# Mutating a minibinder against an IS200-like transposase domain

The binder covered a mostly helical surface of a transposase IS200-like domain-containing protein from Bacteroidota, where aromatic side chains lay among charged and polar ones.

Target sequence: MQLTQYYAQFFTATILEWKPLLKEDKYKDIIIESLRFLVKEKRVVVYAFVIMSNHIHLLWQIQAGHTKENVQRDFLKFTGQMIKYDLQKNNTALLDSFLVKAKDRQYQFWERNALSIDLFTEAVLMQKIKYIHQNPVKAGLCNLAETYKYSSAKFYETGKDDFGFTEHVQG

Starting minibinder, 81 residues: GKISRYELWIVMNALVVLLKQGKISRAQAFDLIQYVASQFGIEFTEEDLEDLLDDDDDDDDFDSDFREYGLSVLEEALRER

Backbone model:
């Protein structure tokens, strides 16, 4: 058993070619369900998040006994499988736009260049939380960060987490 | 149940690993997956199994902790069968 504890990480994953795959709430809900499971099973603590139509930002901390590489790989693998299953039943045209090896029927939903950065200080942590929460505002999706549904901003503003897994960075 | 849809996908991937290792047959894998999926109202077909098997997975494609977890979820489901 590995007891090494990571610093909190700023993690960014992008949909292939920045396509707005996550525009529909049901695909954002796949991300939410995955995060909730990882928190419930004590594999991560999630301090902040935002789910945009074409990318996600997470501020999370991999818990002792798990590795960053495995948690990130499995998160991307299983969310991809869940998305593919739904697209095969409900939107084959959109599914086809993610085909990367037609010969082998291989699809890819996430860019391979996911970014993970360790955050060493509370000051940097708070800067990234603000950055995460401002994403929908800067994209013109809302005027106030806390009104965007798929974000931890409401939790930080009001103390209420509608998704039930976010932990405040200051306790 | 208490099982999330994410957990269902963990269980299915764990069963696929056992199938590829020759530890269970295709019919056994299909029956077990369909039993667990039915608890969520999900119809899992032979075509869905073929699609899952056609994924280009390596032996280290996901965490062994998840494989063990998936098998424990399956074992619990079979106890209630």
């Amino acid at each position: 058993m590995q007891l090494t504890q990571y610093y909190a990480q700023f993690f960014t994953a992008t949909i292939l070619e920045w396509k707005p795959l996550l525009k529909e709430d049901k695909y954002k809900d796949i991300i939410i369900e995955s995060l909730r499971f990882l928190v419930k099973e004590k594999r991560v603590v999630v301090y902040a998040f935002v789910i945009m139509s074409n990318h996600i930002h997470l501020l999370w901390q991999i818990q002792a006994g798990h590795t960053k590489e495995n948690v990130q790989r499995d998160f991307l693998k299983f969310t991809g499988q869940m998305i593919k299953y739904d697209l095969q039943k409900n939107n084959t045209a959109l599914l086809d736009s993610f085909l990367v090896k037609a010969k082998d029927r291989q699809y890819q939903f996430w860019e391979r260049n996911a970014l993970s950065i360790d955050l060493f200080t509370e000051a940097v942590l708070m800067q990234k939380i603000k950055y995460i929460h401002q994403n929908p505002v800067k994209a013109g999706l809302c005027n106030l960060a806390e009104t965007y549904k798929y974000s931890s901003a409401k939790f930080y503003e009001t103390g209420k987490d509608d998704f039930g897994f976010t932990e405040h960075v200051q306790g | 149940g208490k099982i999330s849809r994410y957990e269902l996908w963990i269980v299915m991937n764990a069963l696929v690993v056992l199938l590829k290792q020759g530890k269970i047959s295709r019919a056994q894998a299909f029956d077990l997956i369909q039993y667990v999926a039915s608890q969520f109202g999900i119809e899992f077909t032979e075509e869905d199994l073929e699609d899952l098997l056609d994924d280009d997975d390596d032996d280290d494609d996901f965490d062994s902790d998840f494989r063990e977890y998936g098998l424990s979820v399956l074992e619990e489901a079979l106890r209630e069968r």

Nothing was measured: all structures and outcomes here were computed predictions. Each variant was built on the best design so far, the working design, and compared with it. All mutations were in the binder.

## 1. Y6N/D51Y/F62D

Y6N/D51Y/F62D was predicted to bind far worse, and the complex could not be modelled reliably. Y6 had rested against target S34, F37, F78 and M82, D51 had formed salt bridges with target K84 and R105, and F62 had touched target F78. Losing either ring or the charge could have been responsible.

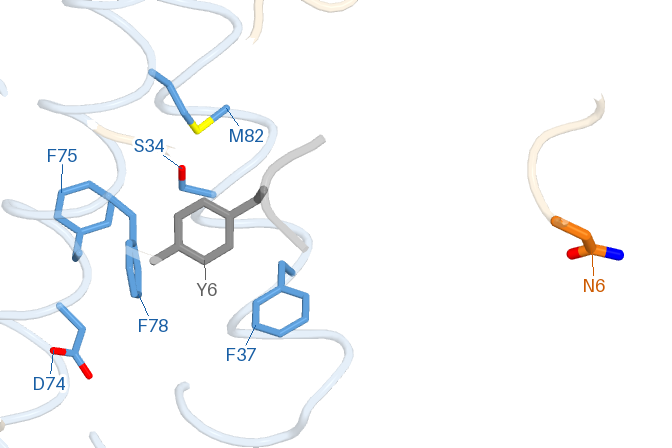
Y6N overlaid on the earlier pose near target F37, F78 and M82, with the old side chain gray, the new one orange and target residues blue. These views use one predicted model apiece and draw its polar contacts as dashes; the description keeps to bonds found in a majority of the models.

## 2. R5L

R5L outperformed the starting design in silico by a wide margin and became the working design. On helix 1, arginine had only grazed target E33 and M82, whereas leucine packed against target F78 and M82, probably a better match for that nonpolar patch. The pose shifted, bringing binder W9 onto target D74 and F78, and binder M12 onto target Y85.

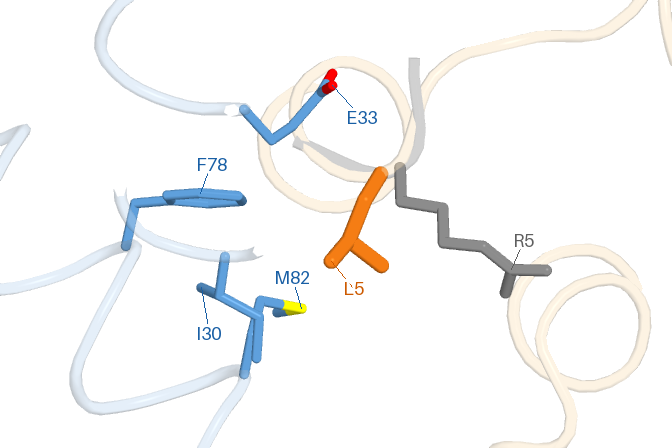
R5L with target E33, F78 and M82.

## 3. L52N

L52N was a poorer predicted binder and was dropped. This helix 3 leucine had brushed target Q81 and Y85. Asparagine hydrogen-bonded to that tyrosine, but binder D57 lost its salt bridge to target K77, which may have offset the gain.

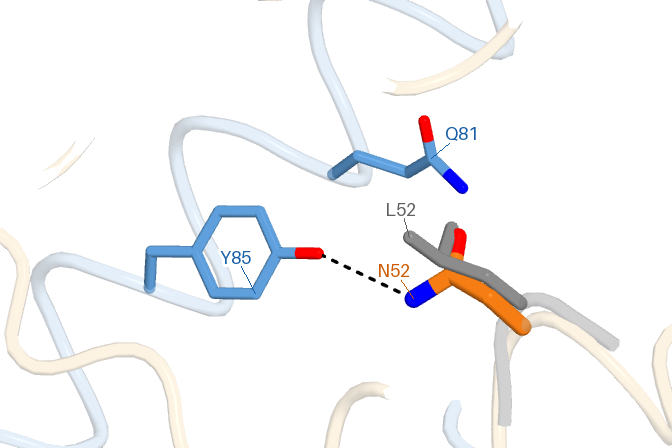
L52N with target Q81 and Y85.

## 4. F62Q

F62Q left predicted binding about the same and was not kept. By this stage, helix 4's F62 had no lasting contact with the target, and glutamine made none either.

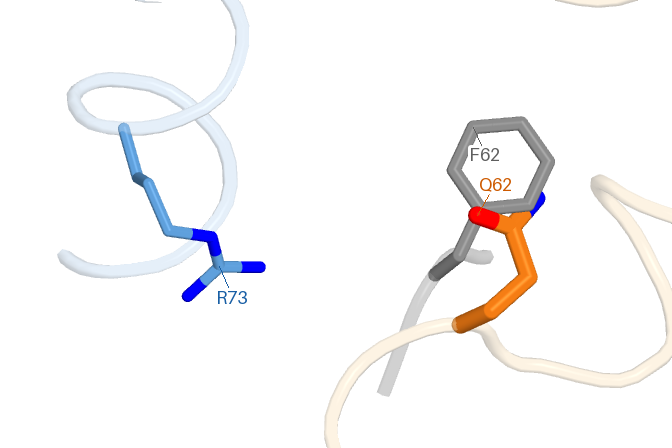
F62Q with target R73.

## 5. L8F/D61G/F66N/Y69L

L8F/D61G/F66N/Y69L was predicted to bind better, and all four mutations were carried forward. F8 reached target M82, which leucine had not steadily touched. On helix 4, N66 replaced packing against target F37 and R43 with hydrogen bonds to target R43 and D74. L69 stayed on target F37, while G61 gave up a backbone hydrogen bond to target R73. The added packing and polar pairing both plausibly helped, but neither was tested alone.

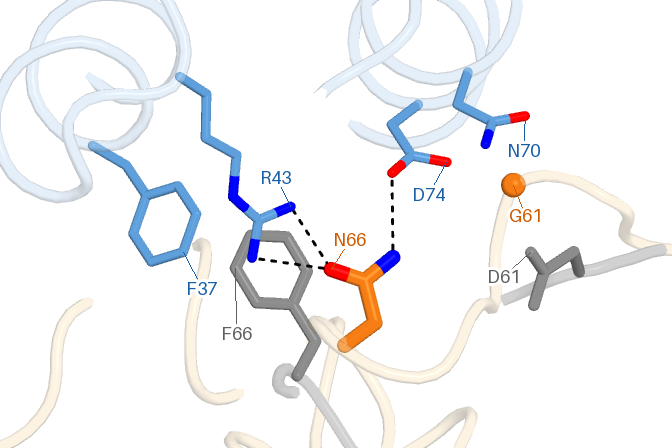
F66N and D61G with target F37, R43, N70 and D74.

## 6. Y6R

Y6R severely underperformed in silico, yielding no dependable pose, and was discarded. Tyrosine had packed against target S34, F37 and F78. A flexible, charged side chain was presumably a poor substitute for a ring in this largely aromatic site.

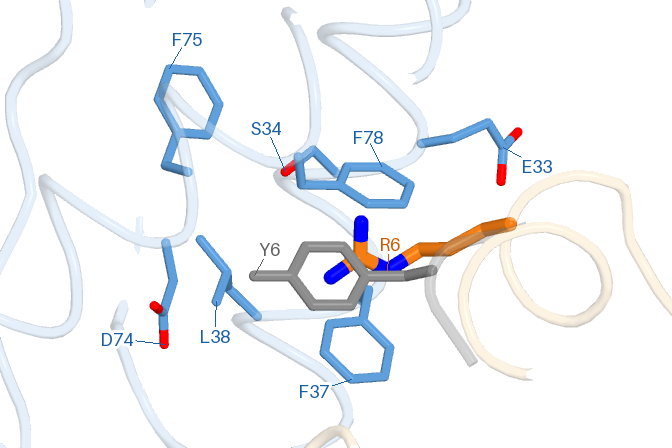
Y6R with target S34, F37 and F78.

## 7. E43D/F44V/E47Q/D48N

E43D/F44V/E47Q/D48N performed on a par with the working design in silico and was set aside. In the loop, D43 traded a salt bridge with target K89 for a backbone hydrogen bond to target Q88, and V44 largely withdrew from target Y85. On helix 3, Q47 and N48 lost their salt bridges to target R105 but kept their other contacts, suggesting that these charges were dispensable.

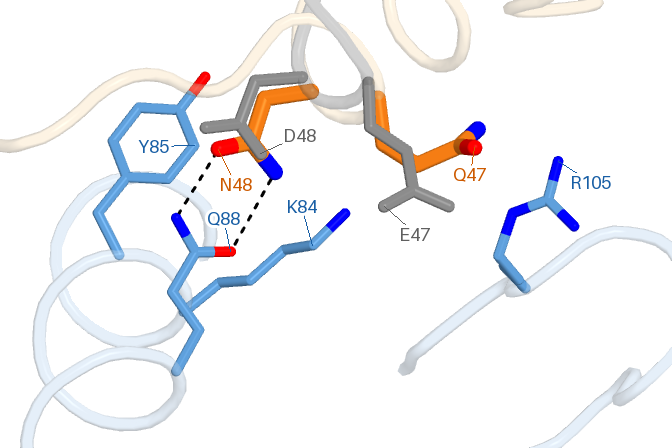
D48N and E47Q with target K84, Y85, Q88 and R105.

## 8. D60E

D60E made no appreciable difference to predicted binding and was not retained. On helix 4, aspartate had only skimmed target R73, and the longer glutamate found no steady partner.

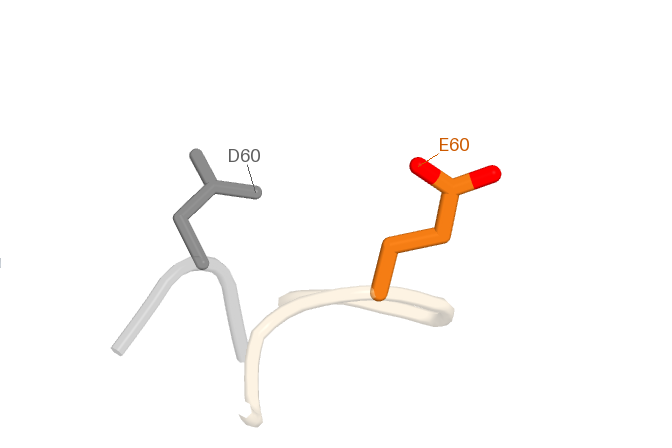
D60E, with the old binder overlaid on the new pose and no target residue close enough to draw.

## 9. D58V

D58V was a better predicted binder and became the working design. Neither side chain held a contact with the target, so the effect was probably indirect. Further along helix 4, S64 gained a hydrogen bond to target R73 and D65 a backbone one to target R43. Removing a charge from this very acidic stretch may have helped the helix settle.

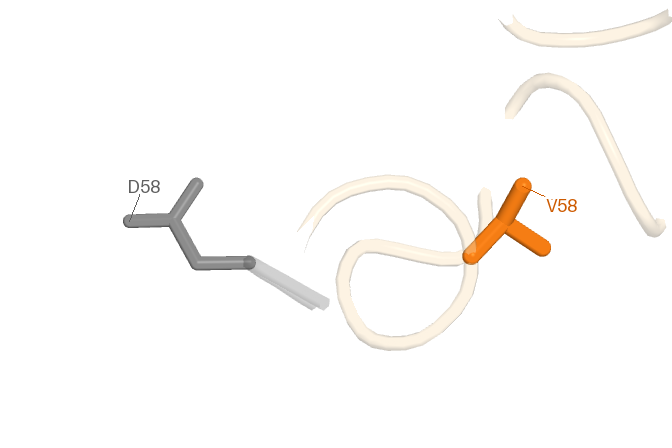
D58V, with the old binder overlaid on the new pose and no target residue within drawing range.

## 10. E43Q

With E43Q, predicted binding held level, and the working design stayed. Glutamine still lay against target K89 but lost the salt bridge, again suggesting that this loop charge contributed little.

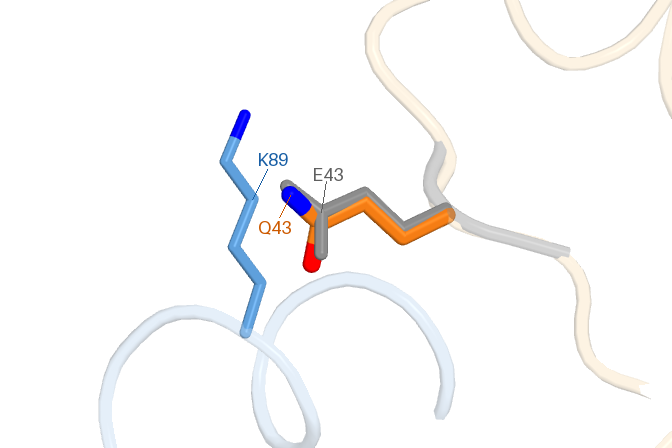
E43Q with target K89.

## 11. I10L

I10L was a comparable predicted binder and was not adopted. Both isomers packed against target F37 from helix 1, so this contact apparently tolerated either branching pattern.

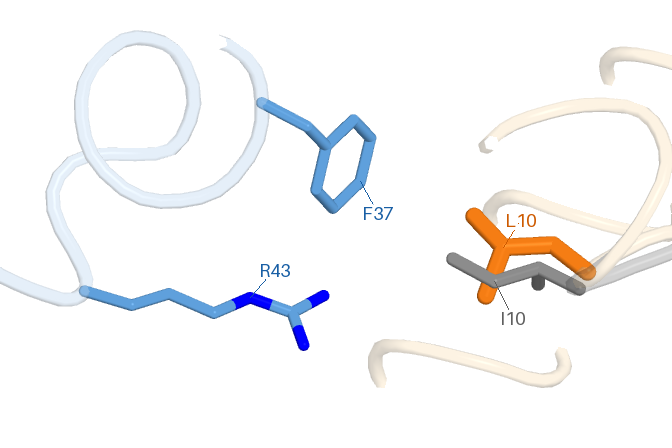
I10L with target F37 and R43.

## 12. Y6W

Y6W was predicted to bind worse and was rejected. Tryptophan kept tyrosine's contacts with target S34, F37 and F78 and also reached target L38, D74 and F75. However, binder D63 drew near the like-charged target D74, and binder S64 lost its hydrogen bond to target R73. The larger ring may have crowded the site and disturbed helix 4.

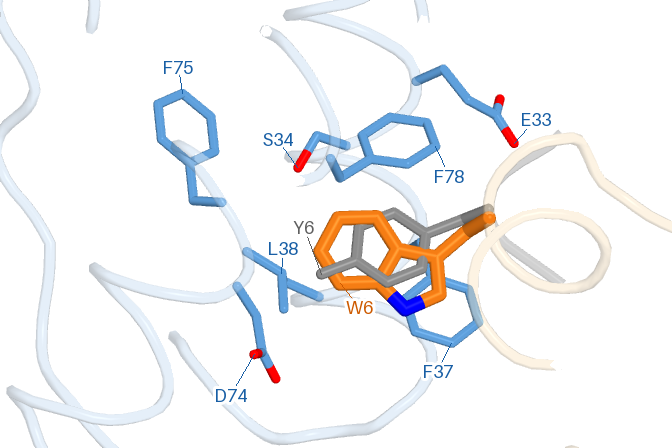
Y6W with target S34, F37, L38, D74, F75 and F78.

## 13. E47Q/D48N/D65E

E47Q/D48N/D65E matched the working design in silico without replacing it. Both amides again kept their packing and lost their salt bridges to target R105. D65 had hydrogen-bonded to target R43 through its backbone while sitting near the acidic target D74; E65 instead formed a salt bridge with that arginine. Gains and losses may have cancelled, or each may have been small.

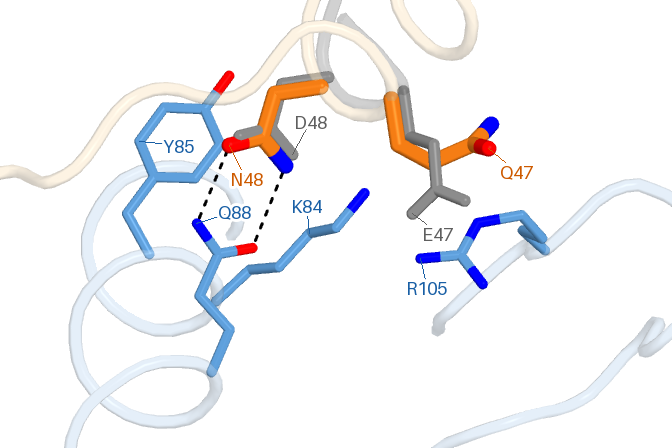
D48N and E47Q beside target K84, Y85, Q88 and R105.

## 14. Y6L/F44I/D65N

Y6L/F44I/D65N was a much poorer predicted binder, with no trustworthy placement on the target, and was abandoned. It removed the Y6 ring from target F37 and F78, the F44 ring from target Y85, and the charge near target D74. Earlier results made Y6L the likeliest cause, although it was not isolated.

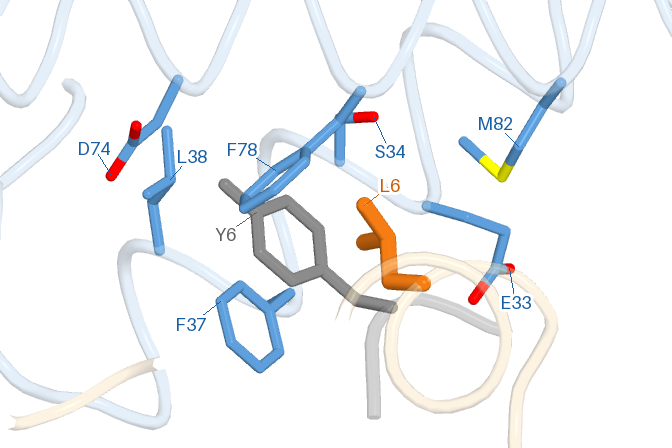
Y6L with target S34, F37 and F78.

## 15. D51R

D51R was predicted to bind much worse and was discarded. From helix 3, aspartate had formed salt bridges with target K84 and R105; arginine merely brushed target K84 and Q88. Binder M12, E43 and E47 also lost packing contacts, consistent with a positive charge being repelled by this basic patch.

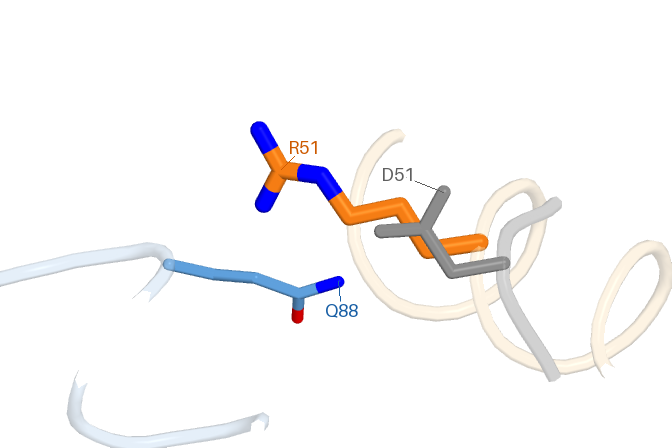
D51R near target Q88, with the old binder overlaid on the new pose.

## 16. D48Y

D48Y underperformed heavily in silico and was not kept. Tyrosine retained the packing on target Y85 and the hydrogen bond to target Q88, and also packed on that glutamine, but lost the salt bridge to target R105. Since variants containing D48N had tolerated that loss, bulk was the likelier problem. Binder E43 and F44 also came away from target K89 and Y85, respectively.

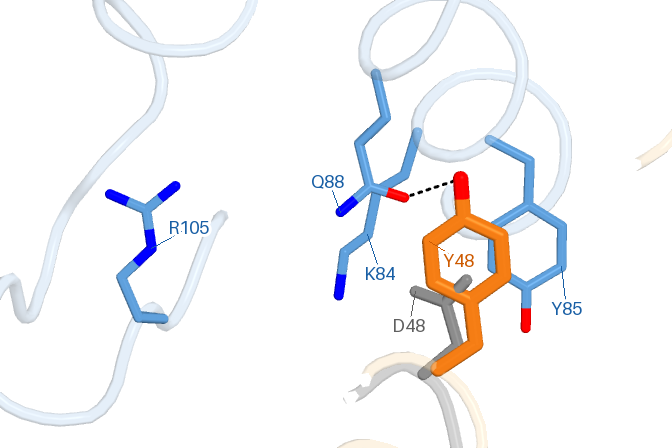
D48Y with target K84, Y85, Q88 and R105.

## 17. M12E/F44V/E47Q

M12E/F44V/E47Q outperformed the working design in silico and replaced it. On helix 1, E12 preserved methionine's packing against target Y85 and added a hydrogen bond to it. V44 also packed on that tyrosine, while Q47 stayed against target R105 without the salt bridge. F44V and E47Q had appeared in variants with unchanged outcomes, which pointed toward M12E without establishing it as the cause.

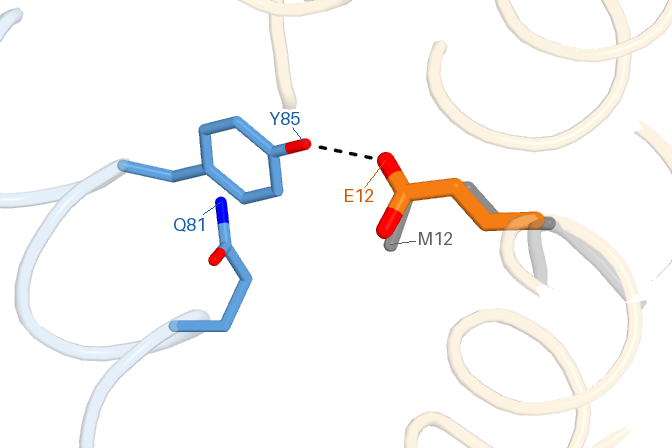
M12E with target Q81 and Y85.

## 18. L52Q

L52Q was predicted to bind about equally well and was not adopted. Where leucine had grazed target Q81 and Y85, glutamine hydrogen-bonded to the tyrosine, while binder D51 lost its salt bridge to target R105. As with L52N, the new hydrogen bond brought no net benefit.

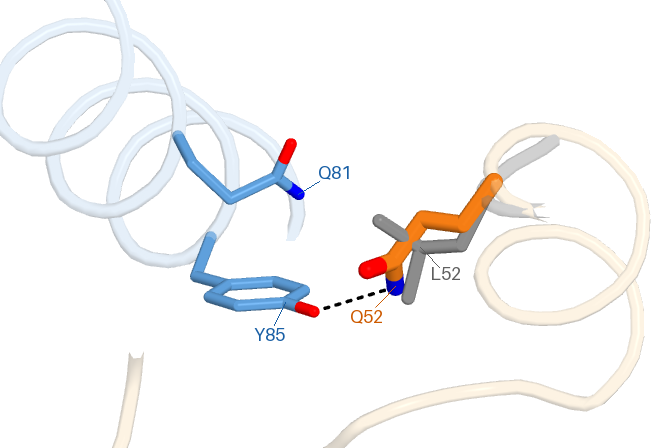
L52Q with target Q81 and Y85.

## The final design and what the target wants

The best design was variant 17, carrying R5L/L8F/M12E/F44V/E47Q/D58V/D61G/F66N/Y69L. It was predicted to bind far better than the start, with a confidently modelled interface.

Final sequence: GKISLYEFWIVENALVVLLKQGKISRAQAFDLIQYVASQFGIEVTEQDLEDLLDDDDVDDGFDSDNRELGLSVLEEALRER

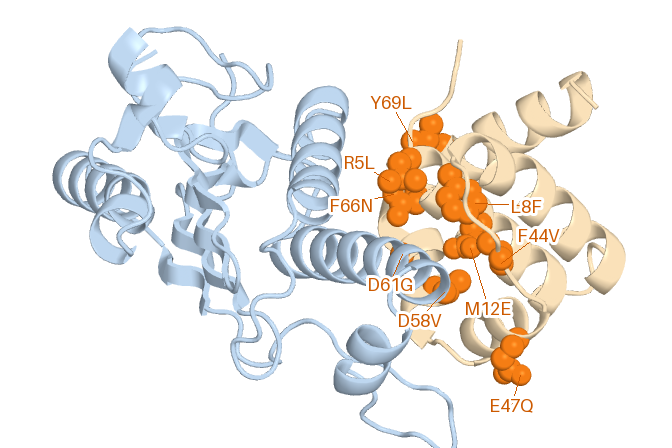
The final complex, with the target pale blue, the binder pale orange and side chains that differ from the start as orange spheres.

The predictions favored a nonpolar helix 1 face against target F37, F78 and M82: leucine at binder position 5, tyrosine at 6 and either isoleucine or leucine at 10, accompanied by F8 and W9. Every variant that replaced Y6 fared worse, even with tryptophan's additional contacts.

Around target K84, Y85, Q88 and R105, they favored aspartate at binder position 51 and a compact aspartate or asparagine at 48, while charge at 43 and 47 appeared optional. Binder E12, pairing with target Y85, and binder N66, pairing with target R43 and D74, were favored only as parts of combined mutations. Valine was preferred to aspartate at binder position 58 despite making no steady contact.

The changes to avoid, on these predictions, were replacing the binder's Y6, reversing the charge at 51, adding bulk at 48 and putting asparagine at 52.